Antibody design against the exodeoxyribonuclease 7 small subunit

The target is the exodeoxyribonuclease 7 small subunit from Gemella.

Target sequence: MSKENFETSLMNLEKIVAELESGKLSLEDSLERYKQGIDLIKNCNALIENAEKEVAKLTKDFKDNE

Starting antibody Fv, numbered sequentially along each chain: VH: EVQLVESGGGLVQPGGSLRLSCEASEIDIDSYFMNWVRQAPGKGLEWVSIIWLDGSTNYADSVKGRFTISRDNSKNTMYLQMNSLRAEDTAVYYCARGRSLSTIKFWGQGTLVTVSS VL: QSVLTQPPSVSAAPGQKVTISCSGSSSNIGRWDVSWYQQLPGTAPKLLIYDNNERASGIPDRFSGSKSGTSATLGITGLQTGDEADYYCGTFDYSLNHIVFGGGTKLTVL

A model of the two together, with the target as the first chain:
């Protein structure tokens, strides 16, 4: 499980934002792009949150071994 | 009326190769998360591969190193190159257009791949 | 051994109600919207429910969905023989970084 997953989500989110900002999408297409973007943001947040949990676990393990 | 039409399935011996195609209409395939999902006879749905909006790809562990997903945007067609086929790869293969990361909105009719001596 | 767990089969008489459960984890259902797919015999799957509880176009209101914690439920009321099908739940899993499915539930209308 890797930072590649985070970077993939971020790169795809950037593509979606560019499409939405173009002003060229129909209303229906814009709503689907928006949902895709929300899911990518959600995935980025999940990956950050999981990384924060792993850091907290390592910090606890270090303290317990003192 | 979005349509996804798979083709390229057939009977092949173990160790052989096949290339599946999925031709899309009414949508541009590079605008959606596009997936291959397979279903062995009498079994459930198994995710196989995704091609992301930026063209990056992921694979199920069971097919990594043997299968390659790709797309040709000028033909509005997605492909699955399947090499080193095994009996356990026998399945109906579906082209699947994501509405989002969590949801498939459109499914093709499927193409049958049979791997048998 | 699907990532999401569903009962292998359910059954009920015409006109009755059934529920189909889908059990996952914090990396999938606990964080992501759930979809449901209907696969009639000999056909491709079809989107039935998305975003936990939204019906796809043309799906009657006898079909409903809900999610709580790491589990989701498909409800079908007023059962008809035409509802006999396999039903799959699906969602995203951020640890696997792809869509995952339940093992499927065969609905029999007796």
């Amino acid at each position: 499980m890797s930072k590649e997953n985070f970077e993939t989500s971020l790169m795809n989110l950037e593509k979606i934002v560019a499409e939405l900002e173009s002003g060229k999408l129909s209303l229906e297409d814009s709503l689907e792009r928006y949902k895709q973007g929300i899911d990518l943001i959600k995935n980025c947040n999940a990956l950050i949150e999981n990384a924060e949990k792993e850091v907290a676990k390592l910090t606890k393990d270090f303290k317990d071994n003192e | 009326e979005v349509q996804l039409v798979e083709s390229g399935g057939g009977l092949v011996q173990p160790g052989g190769s096949l290339r599946l195609s999925c031709e899309a209409s009414e949508i541009d395939i590079d605008s959606y998360f596009m997936n291959w999902v397979r279903q062995a006879p009498g079994k459930g749905l198994e995710w196989v591969s995704i091609i992301w909006l930026d063209g990056s790809t992921n694979y199920a562990d069971s097919v990594k190193g043997r299968f390659t997903i790709s797309r040709d945007n000028s033909k509005n067609t997605m492909y699955l190159q399947m090499n080193s086929l095994r009996a356990e790869d026998t399945a109906v293969y579906y082209c699947a257009r994501g509405r989002s990361l969590s949801t498939i909105k459109f499914w093709g009719q499927g193409t049958l791949v049979t791997v048998s001596s | 051994q699907s990532v999401l767990t569903q009962p292998p089969s359910v059954s009920a008489a015409p006109g009755q109600k059934v529920t189909i459960s889908c059990s996952g984890s914090s990396s999938n259902i606990g964080r992501w919207d759930v979809s449901w797919y209907q696969q009639l015999p000999g056909t491709a799957p079809k989107l039935l429910i998305y975003d936990n509880n939204e019906r796809a176009s043309g799906i009657p209101d006898r079909f409903s969905g809900s999610k709580s914690g790491t589990s989701a439920t498909l409800g079908i009321t007023g059962l008809q023989t035409g509802d006999e099908a396999d039903y799959y739940c699906g969602t995203f899993d951020y640890s696997l970084n792809h869509i995952v499915f339940g093992g499927g539930t065969k609905l029999t209308v007796l």

Every structure and outcome here is computed, and none is measured.

The first design combines heavy-chain R99Y in CDR-H3 with light-chain S95T in CDR-L3. R99 lies against target K35, positive charge beside positive charge, while S95 has no lasting contact. Upon these edits, the complex is predicted to form more readily. Y99 rests against target E32 and K35, and T95 grazes target N5. Relief of charge repulsion is a plausible reason, though the edits are not tested apart. Both enter the working design.

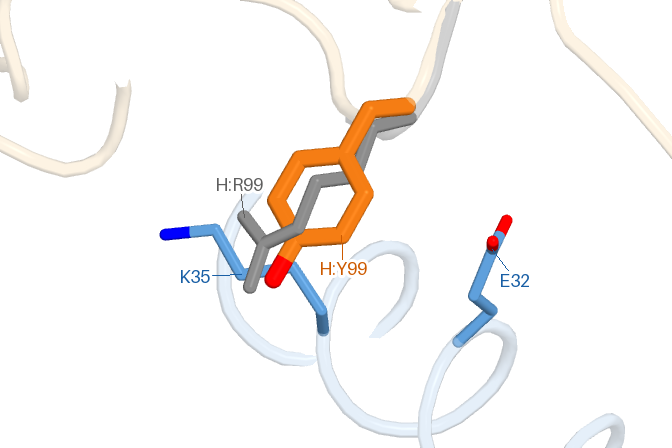
Heavy-chain R99Y beside target E32 and K35, with the old side chain gray, the new one orange and target residues blue. Each close-up shows one of several predicted models, with close polar atoms joined by dashes; the discussion ignores those that don't recur across predictions.

Next come heavy-chain S56I in CDR-H2 and S102N in CDR-H3. S56 only brushes target T8 and N12, and S102 brushes target D39. This variant is predicted to be a worse binder than the working design. I56 leans on T8, N102 stays marginal, and light-chain R31 loses a backbone hydrogen bond to target K42. The cost cannot be assigned to either edit, and both are dropped.

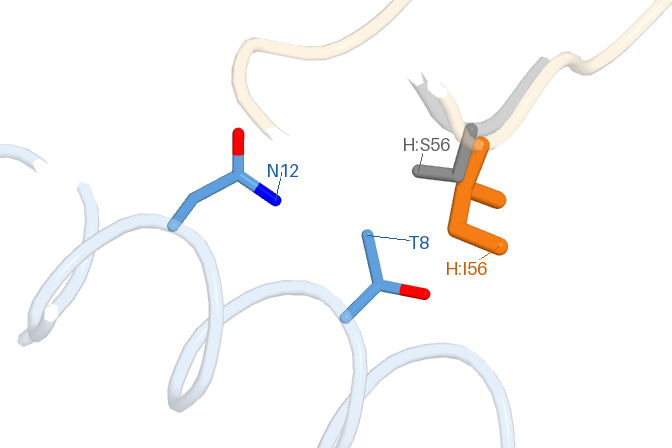
Heavy-chain S56I with target T8 and N12.

Heavy-chain Y99W enlarges the ring lying against target E32 and K35. The edit leaves the modelled complex about as stable as before. Tryptophan touches the same residues, so either uncharged aromatic seems to serve. Y99 stays.

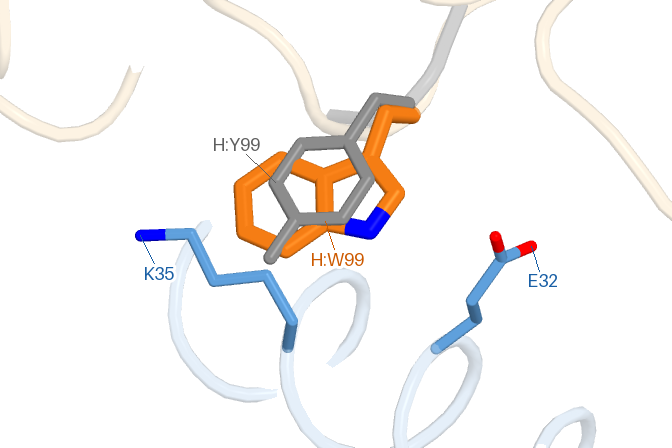
Heavy-chain Y99W with target E32 and K35.

The next design pairs light-chain R31V in CDR-L1 with N97F in CDR-L3. R31 touches target K42 and A46 and forms a salt bridge with E49, while N97 hydrogen-bonds to target N5 and N43. Predicted affinity probably stays level with the working design. V31 contacts K42, F97 contacts N5 and T8, and light-chain F92 loses touch with N43. New nonpolar contact may offset the lost polar bonds. Neither edit is kept.

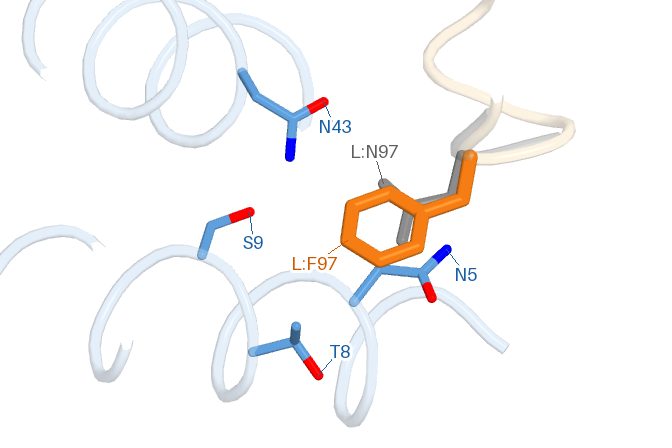
Light-chain N97F with target N5, T8, S9 and N43.

Heavy-chain L101H changes a CDR-H3 leucine that nestles against target D39 and L40 and hydrogen-bonds to D39 through its backbone. Versus the working design, it is predicted to bind far worse. Histidine still touches D39 but loses L40 and the backbone bond. Heavy-chain Y99 gains a bond to target Q36, but contacts with target R33, K42 and N43 are lost elsewhere. A polar ring probably fits poorly where leucine meets leucine. L101 stays.

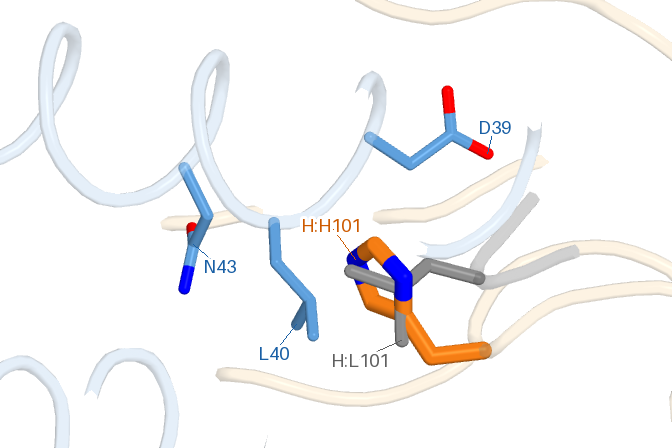
Heavy-chain L101H with target D39, L40 and N43.

Heavy-chain L101R alters the same contact with target D39 and L40, alongside light-chain Y94D, which replaces a CDR-L3 ring lying on target A46 and N50. With these edits, the complex is expected to form far less readily. No reliable binding arrangement emerges, so there are no new contacts to read. Both edits put charge where an uncharged side chain sat against the target, and either could be responsible. Both are dropped.

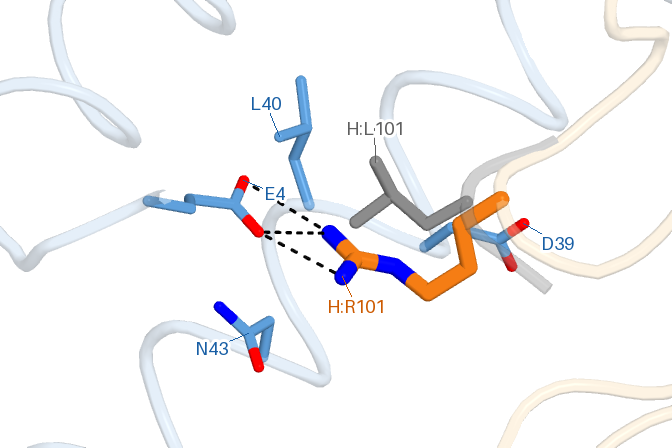
Heavy-chain L101R with target E4, D39, L40 and N43.

Light-chain T95V swaps a hydroxyl for a methyl on a residue that just grazes target N5. The variant is predicted to be about as good a binder as the working design. Valine makes no lasting contact, which suggests this position contributes little. T95 stays.

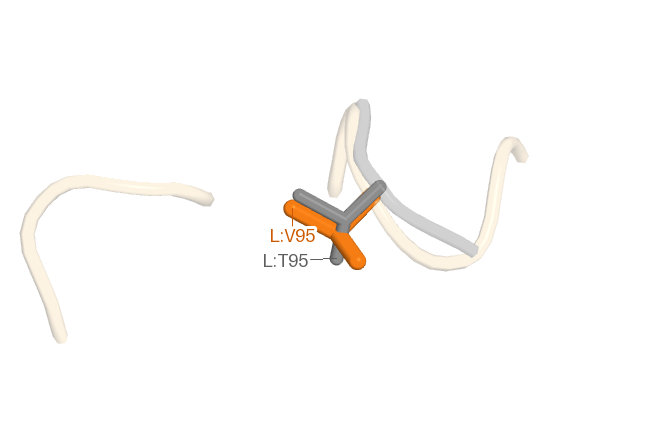
Light-chain T95V, with no target residue near enough to be drawn.

Heavy-chain L101G removes the side chain that meets target D39 and L40, while light-chain N97D charges the amide that bonds to target N5 and N43. The pair greatly destabilizes the modelled complex, and its geometry is too uncertain to interpret. Losing the leucine's nonpolar bulk would fit the other results at 101, but N97D may contribute. Neither is carried forward.

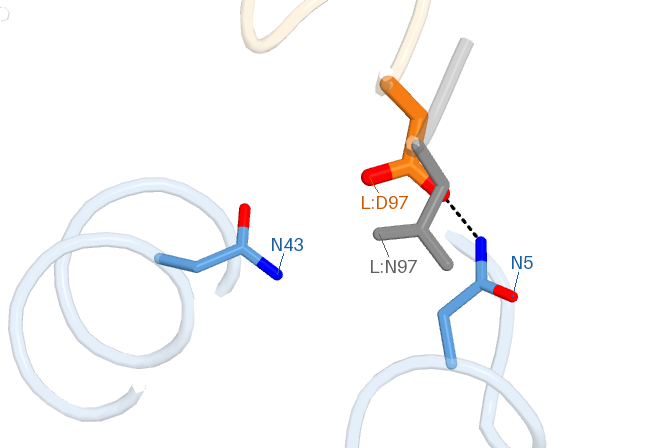
Light-chain N97D with target N5 and N43.

Heavy-chain D54F replaces a CDR-H2 aspartate that hydrogen-bonds to target N12 through both side chain and backbone. Predicted affinity probably sinks below that of the working design. Phenylalanine keeps the backbone bond and reaches target M11, but cannot make the side-chain bond. The greasy contact apparently does not repay that loss, and D54 stays.

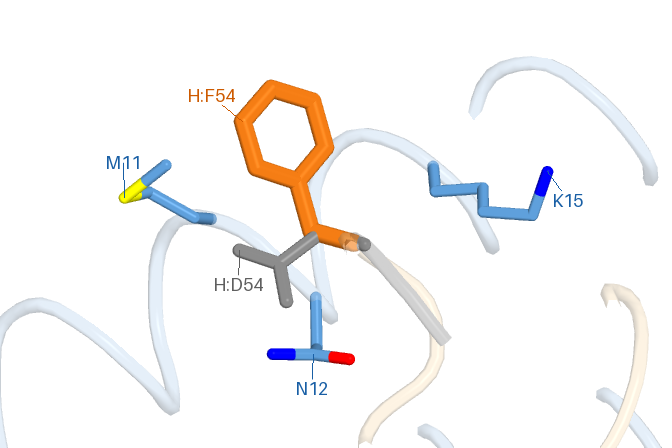
Heavy-chain D54F with target M11, N12 and K15.

The following design joins heavy-chain F33S in CDR-H1 with Y99W. F33 sits against target Q36 and L40, and Y99 against target E32 and K35. It is predicted to bind far worse than the working design, and no dependable placement on the target is found. Since Y99W alone was neutral, F33S is the likely cause, perhaps because serine leaves a gap where the ring was. Both edits are dropped.

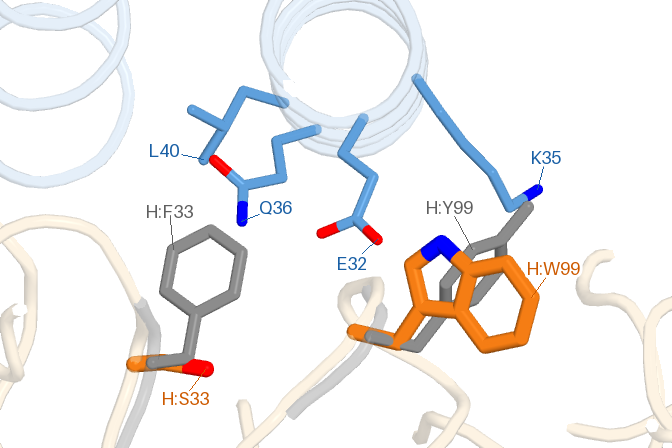
Heavy-chain Y99W and F33S with target E32, K35, Q36 and L40.

Light-chain D51G removes a CDR-L2 aspartate that forms a salt bridge with target K35. Upon this edit, the complex is predicted to form about as readily. Glycine has no steady contact, so the bridge seems dispensable, as is common for charge pairs that compete with water. D51 stays.

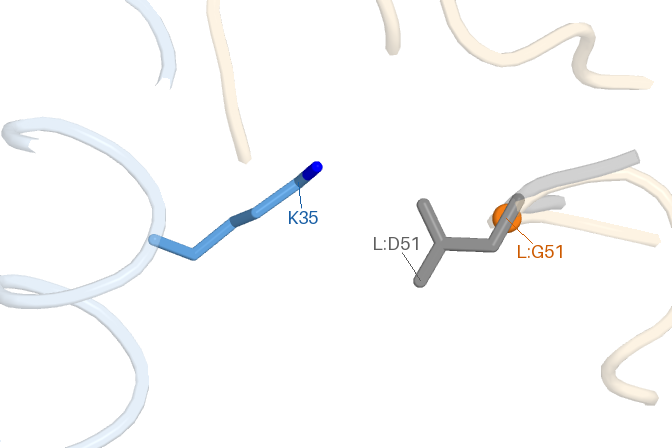
Light-chain D51G with target K35.

Light-chain W32G in CDR-L1 comes together with Y94D. W32 covers target D39, K42 and N43, and Y94 covers target A46 and N50. This variant is expected to be a far worse binder than the working design. G32 makes no lasting contact, D94 keeps only A46, and light-chain R31 loses its backbone bond to K42. Stripping aromatic cover from this helix is the likely cost, though each edit's share is unknown. Neither is kept.

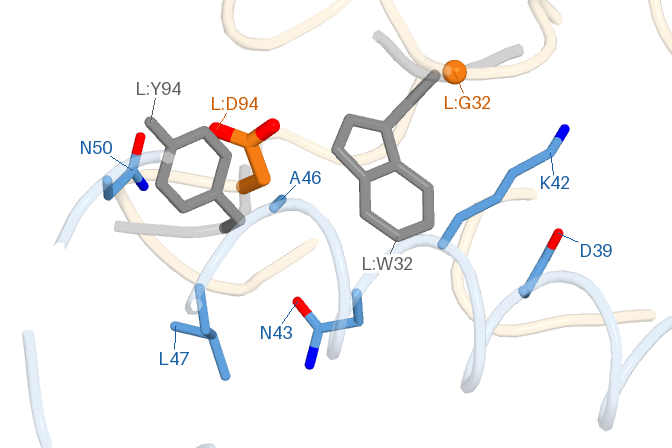
Light-chain Y94D and W32G with target D39, K42, N43, A46, L47 and N50.

Heavy-chain L53Y changes a CDR-H2 residue that touches target K15 and I16 and bonds to N12 through its backbone. The edit leaves predicted stability about unchanged. Tyrosine keeps those contacts and adds hydrogen bonds to target E19 and R33. The contacts do not explain why this brings no gain. L53 stays.

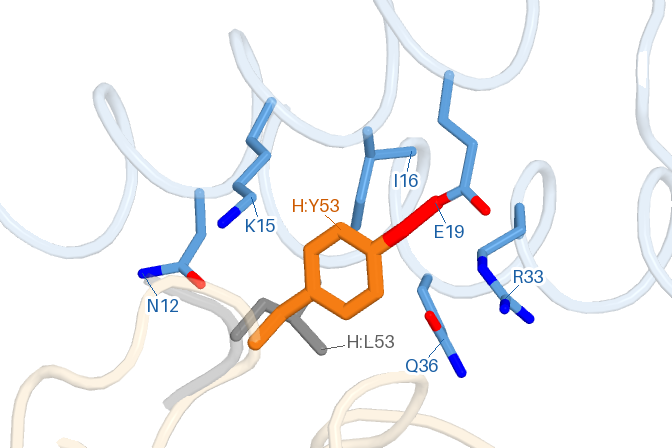
Heavy-chain L53Y with target N12, K15, I16, E19, R33 and Q36.

Light-chain W32F shrinks the ring that covers target D39, K42 and N43. Predicted affinity probably rises above that of the working design. Phenylalanine keeps K42 and N43 but leaves D39, which now hydrogen-bonds to the backbone and side chain of heavy-chain S102. Light-chain R31 loses its backbone bond to K42. The smaller ring may keep useful aromatic cover while giving CDR-H3 room at D39. W32F joins the working design.

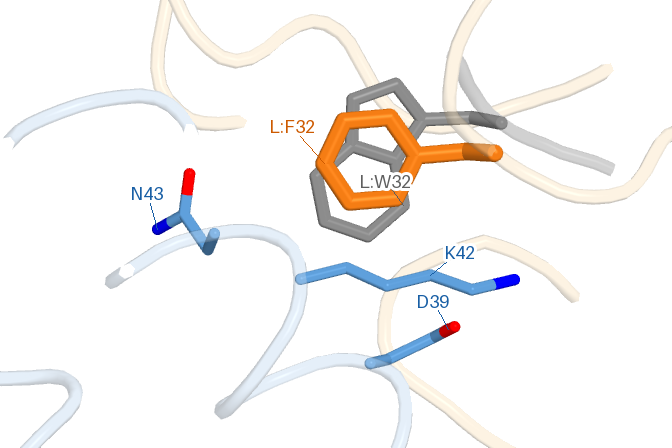
Light-chain W32F with target D39, K42 and N43.

Heavy-chain G98L adds a side chain at a CDR-H3 position with no regular target contact. Versus the working design, it is predicted to bind better. The leucine only skims target Q36, but CDR-H1 contacts shift. Heavy-chain F33 trades target L40 for N12 and I16, and heavy-chain S31 gives up its earlier hydrogen bonds for a backbone bond to target R33. The benefit is probably indirect, perhaps from stiffening CDR-H3 or reseating the neighboring loop. G98L is carried forward.

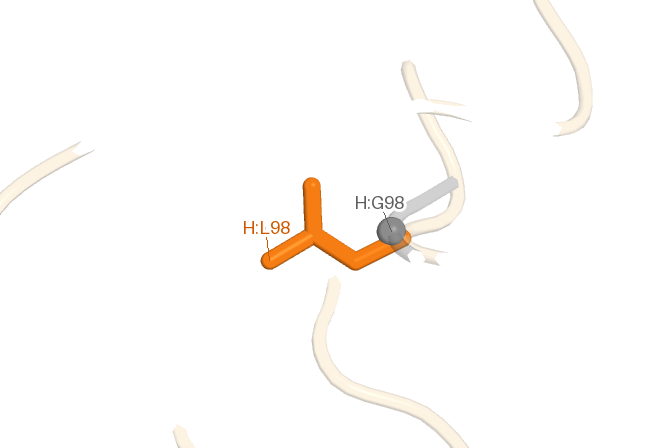
Heavy-chain G98L, with no target residue near enough to be drawn.

Heavy-chain S56R lengthens the serine that brushes target T8 and N12. With this edit, the complex is expected to form about as readily. Arginine lies against T8, as isoleucine did. The position appears to accept bulk, which casts some suspicion on S102N in the earlier pair without settling the matter. S56 stays.

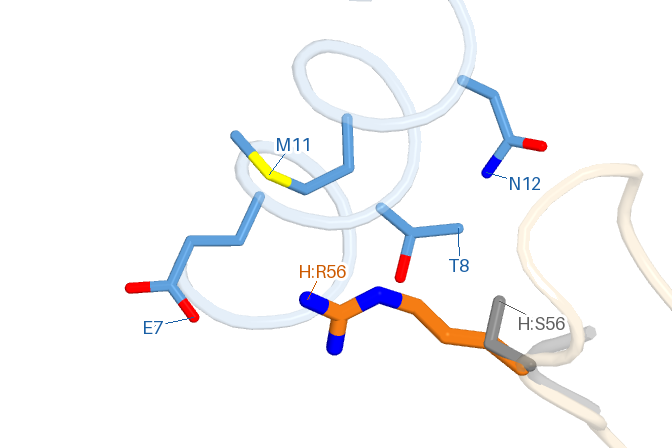
Heavy-chain S56R with target E7, T8, M11 and N12.

Heavy-chain D54N neutralizes the aspartate that hydrogen-bonds to target N12. The variant is predicted to be about as good a binder as the working design. Asparagine preserves both the backbone and side-chain bonds. Taken with D54F, this suggests that hydrogen bonding matters here more than charge. D54 stays.

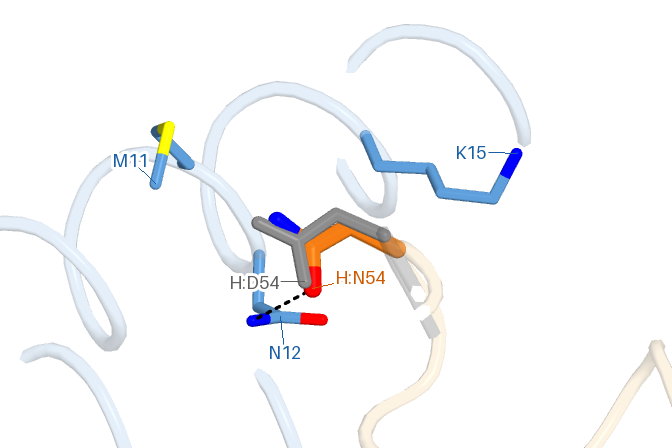
Heavy-chain D54N with target M11, N12 and K15.

The best design overall carries heavy-chain G98L and R99Y with light-chain W32F and S95T. Its interface is modelled with confidence, and it is predicted to bind far better than the start.

Final sequence: VH: EVQLVESGGGLVQPGGSLRLSCEASEIDIDSYFMNWVRQAPGKGLEWVSIIWLDGSTNYADSVKGRFTISRDNSKNTMYLQMNSLRAEDTAVYYCARLYSLSTIKFWGQGTLVTVSS VL: QSVLTQPPSVSAAPGQKVTISCSGSSSNIGRFDVSWYQQLPGTAPKLLIYDNNERASGIPDRFSGSKSGTSATLGITGLQTGDEADYYCGTFDYTLNHIVFGGGTKLTVL

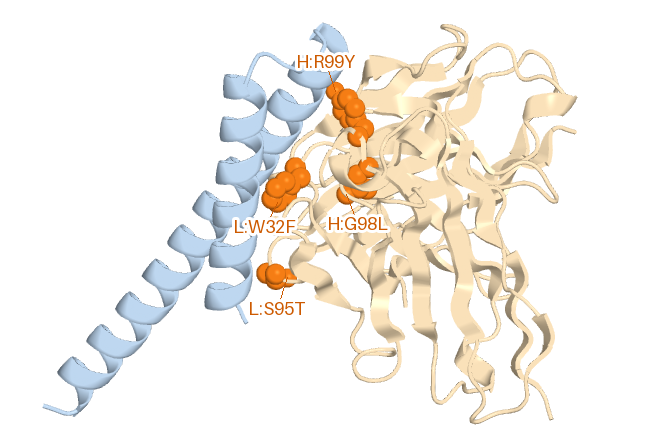
The whole final complex, with the target pale blue, the binder pale orange and side chains that differ from the start as orange spheres.

Against this target, the predictions favor uncharged, well-fitting side chains along the helical surface from Q36 to N50. Heavy-chain L101, against target D39 and L40, and heavy-chain F33, near target N12, I16 and Q36, appear to carry the interface. The light chain does best with a compact aromatic at 32 over target K42 and N43, while keeping Y94 over target A46 and N50. On the heavy chain, the predictions also favor leucine at 98, an uncharged aromatic at 99 beside target E32 and K35, and aspartate or asparagine at 54 to bond with target N12.

They argue against replacing heavy-chain L101, cutting the contacting rings down to small or charged residues, putting a nonpolar ring at heavy-chain 54 and, less firmly, placing a positive charge at heavy-chain 99. Light-chain 51 and 95 and heavy-chain 53 and 56 each tolerate the single edit tried there, with no predicted gain.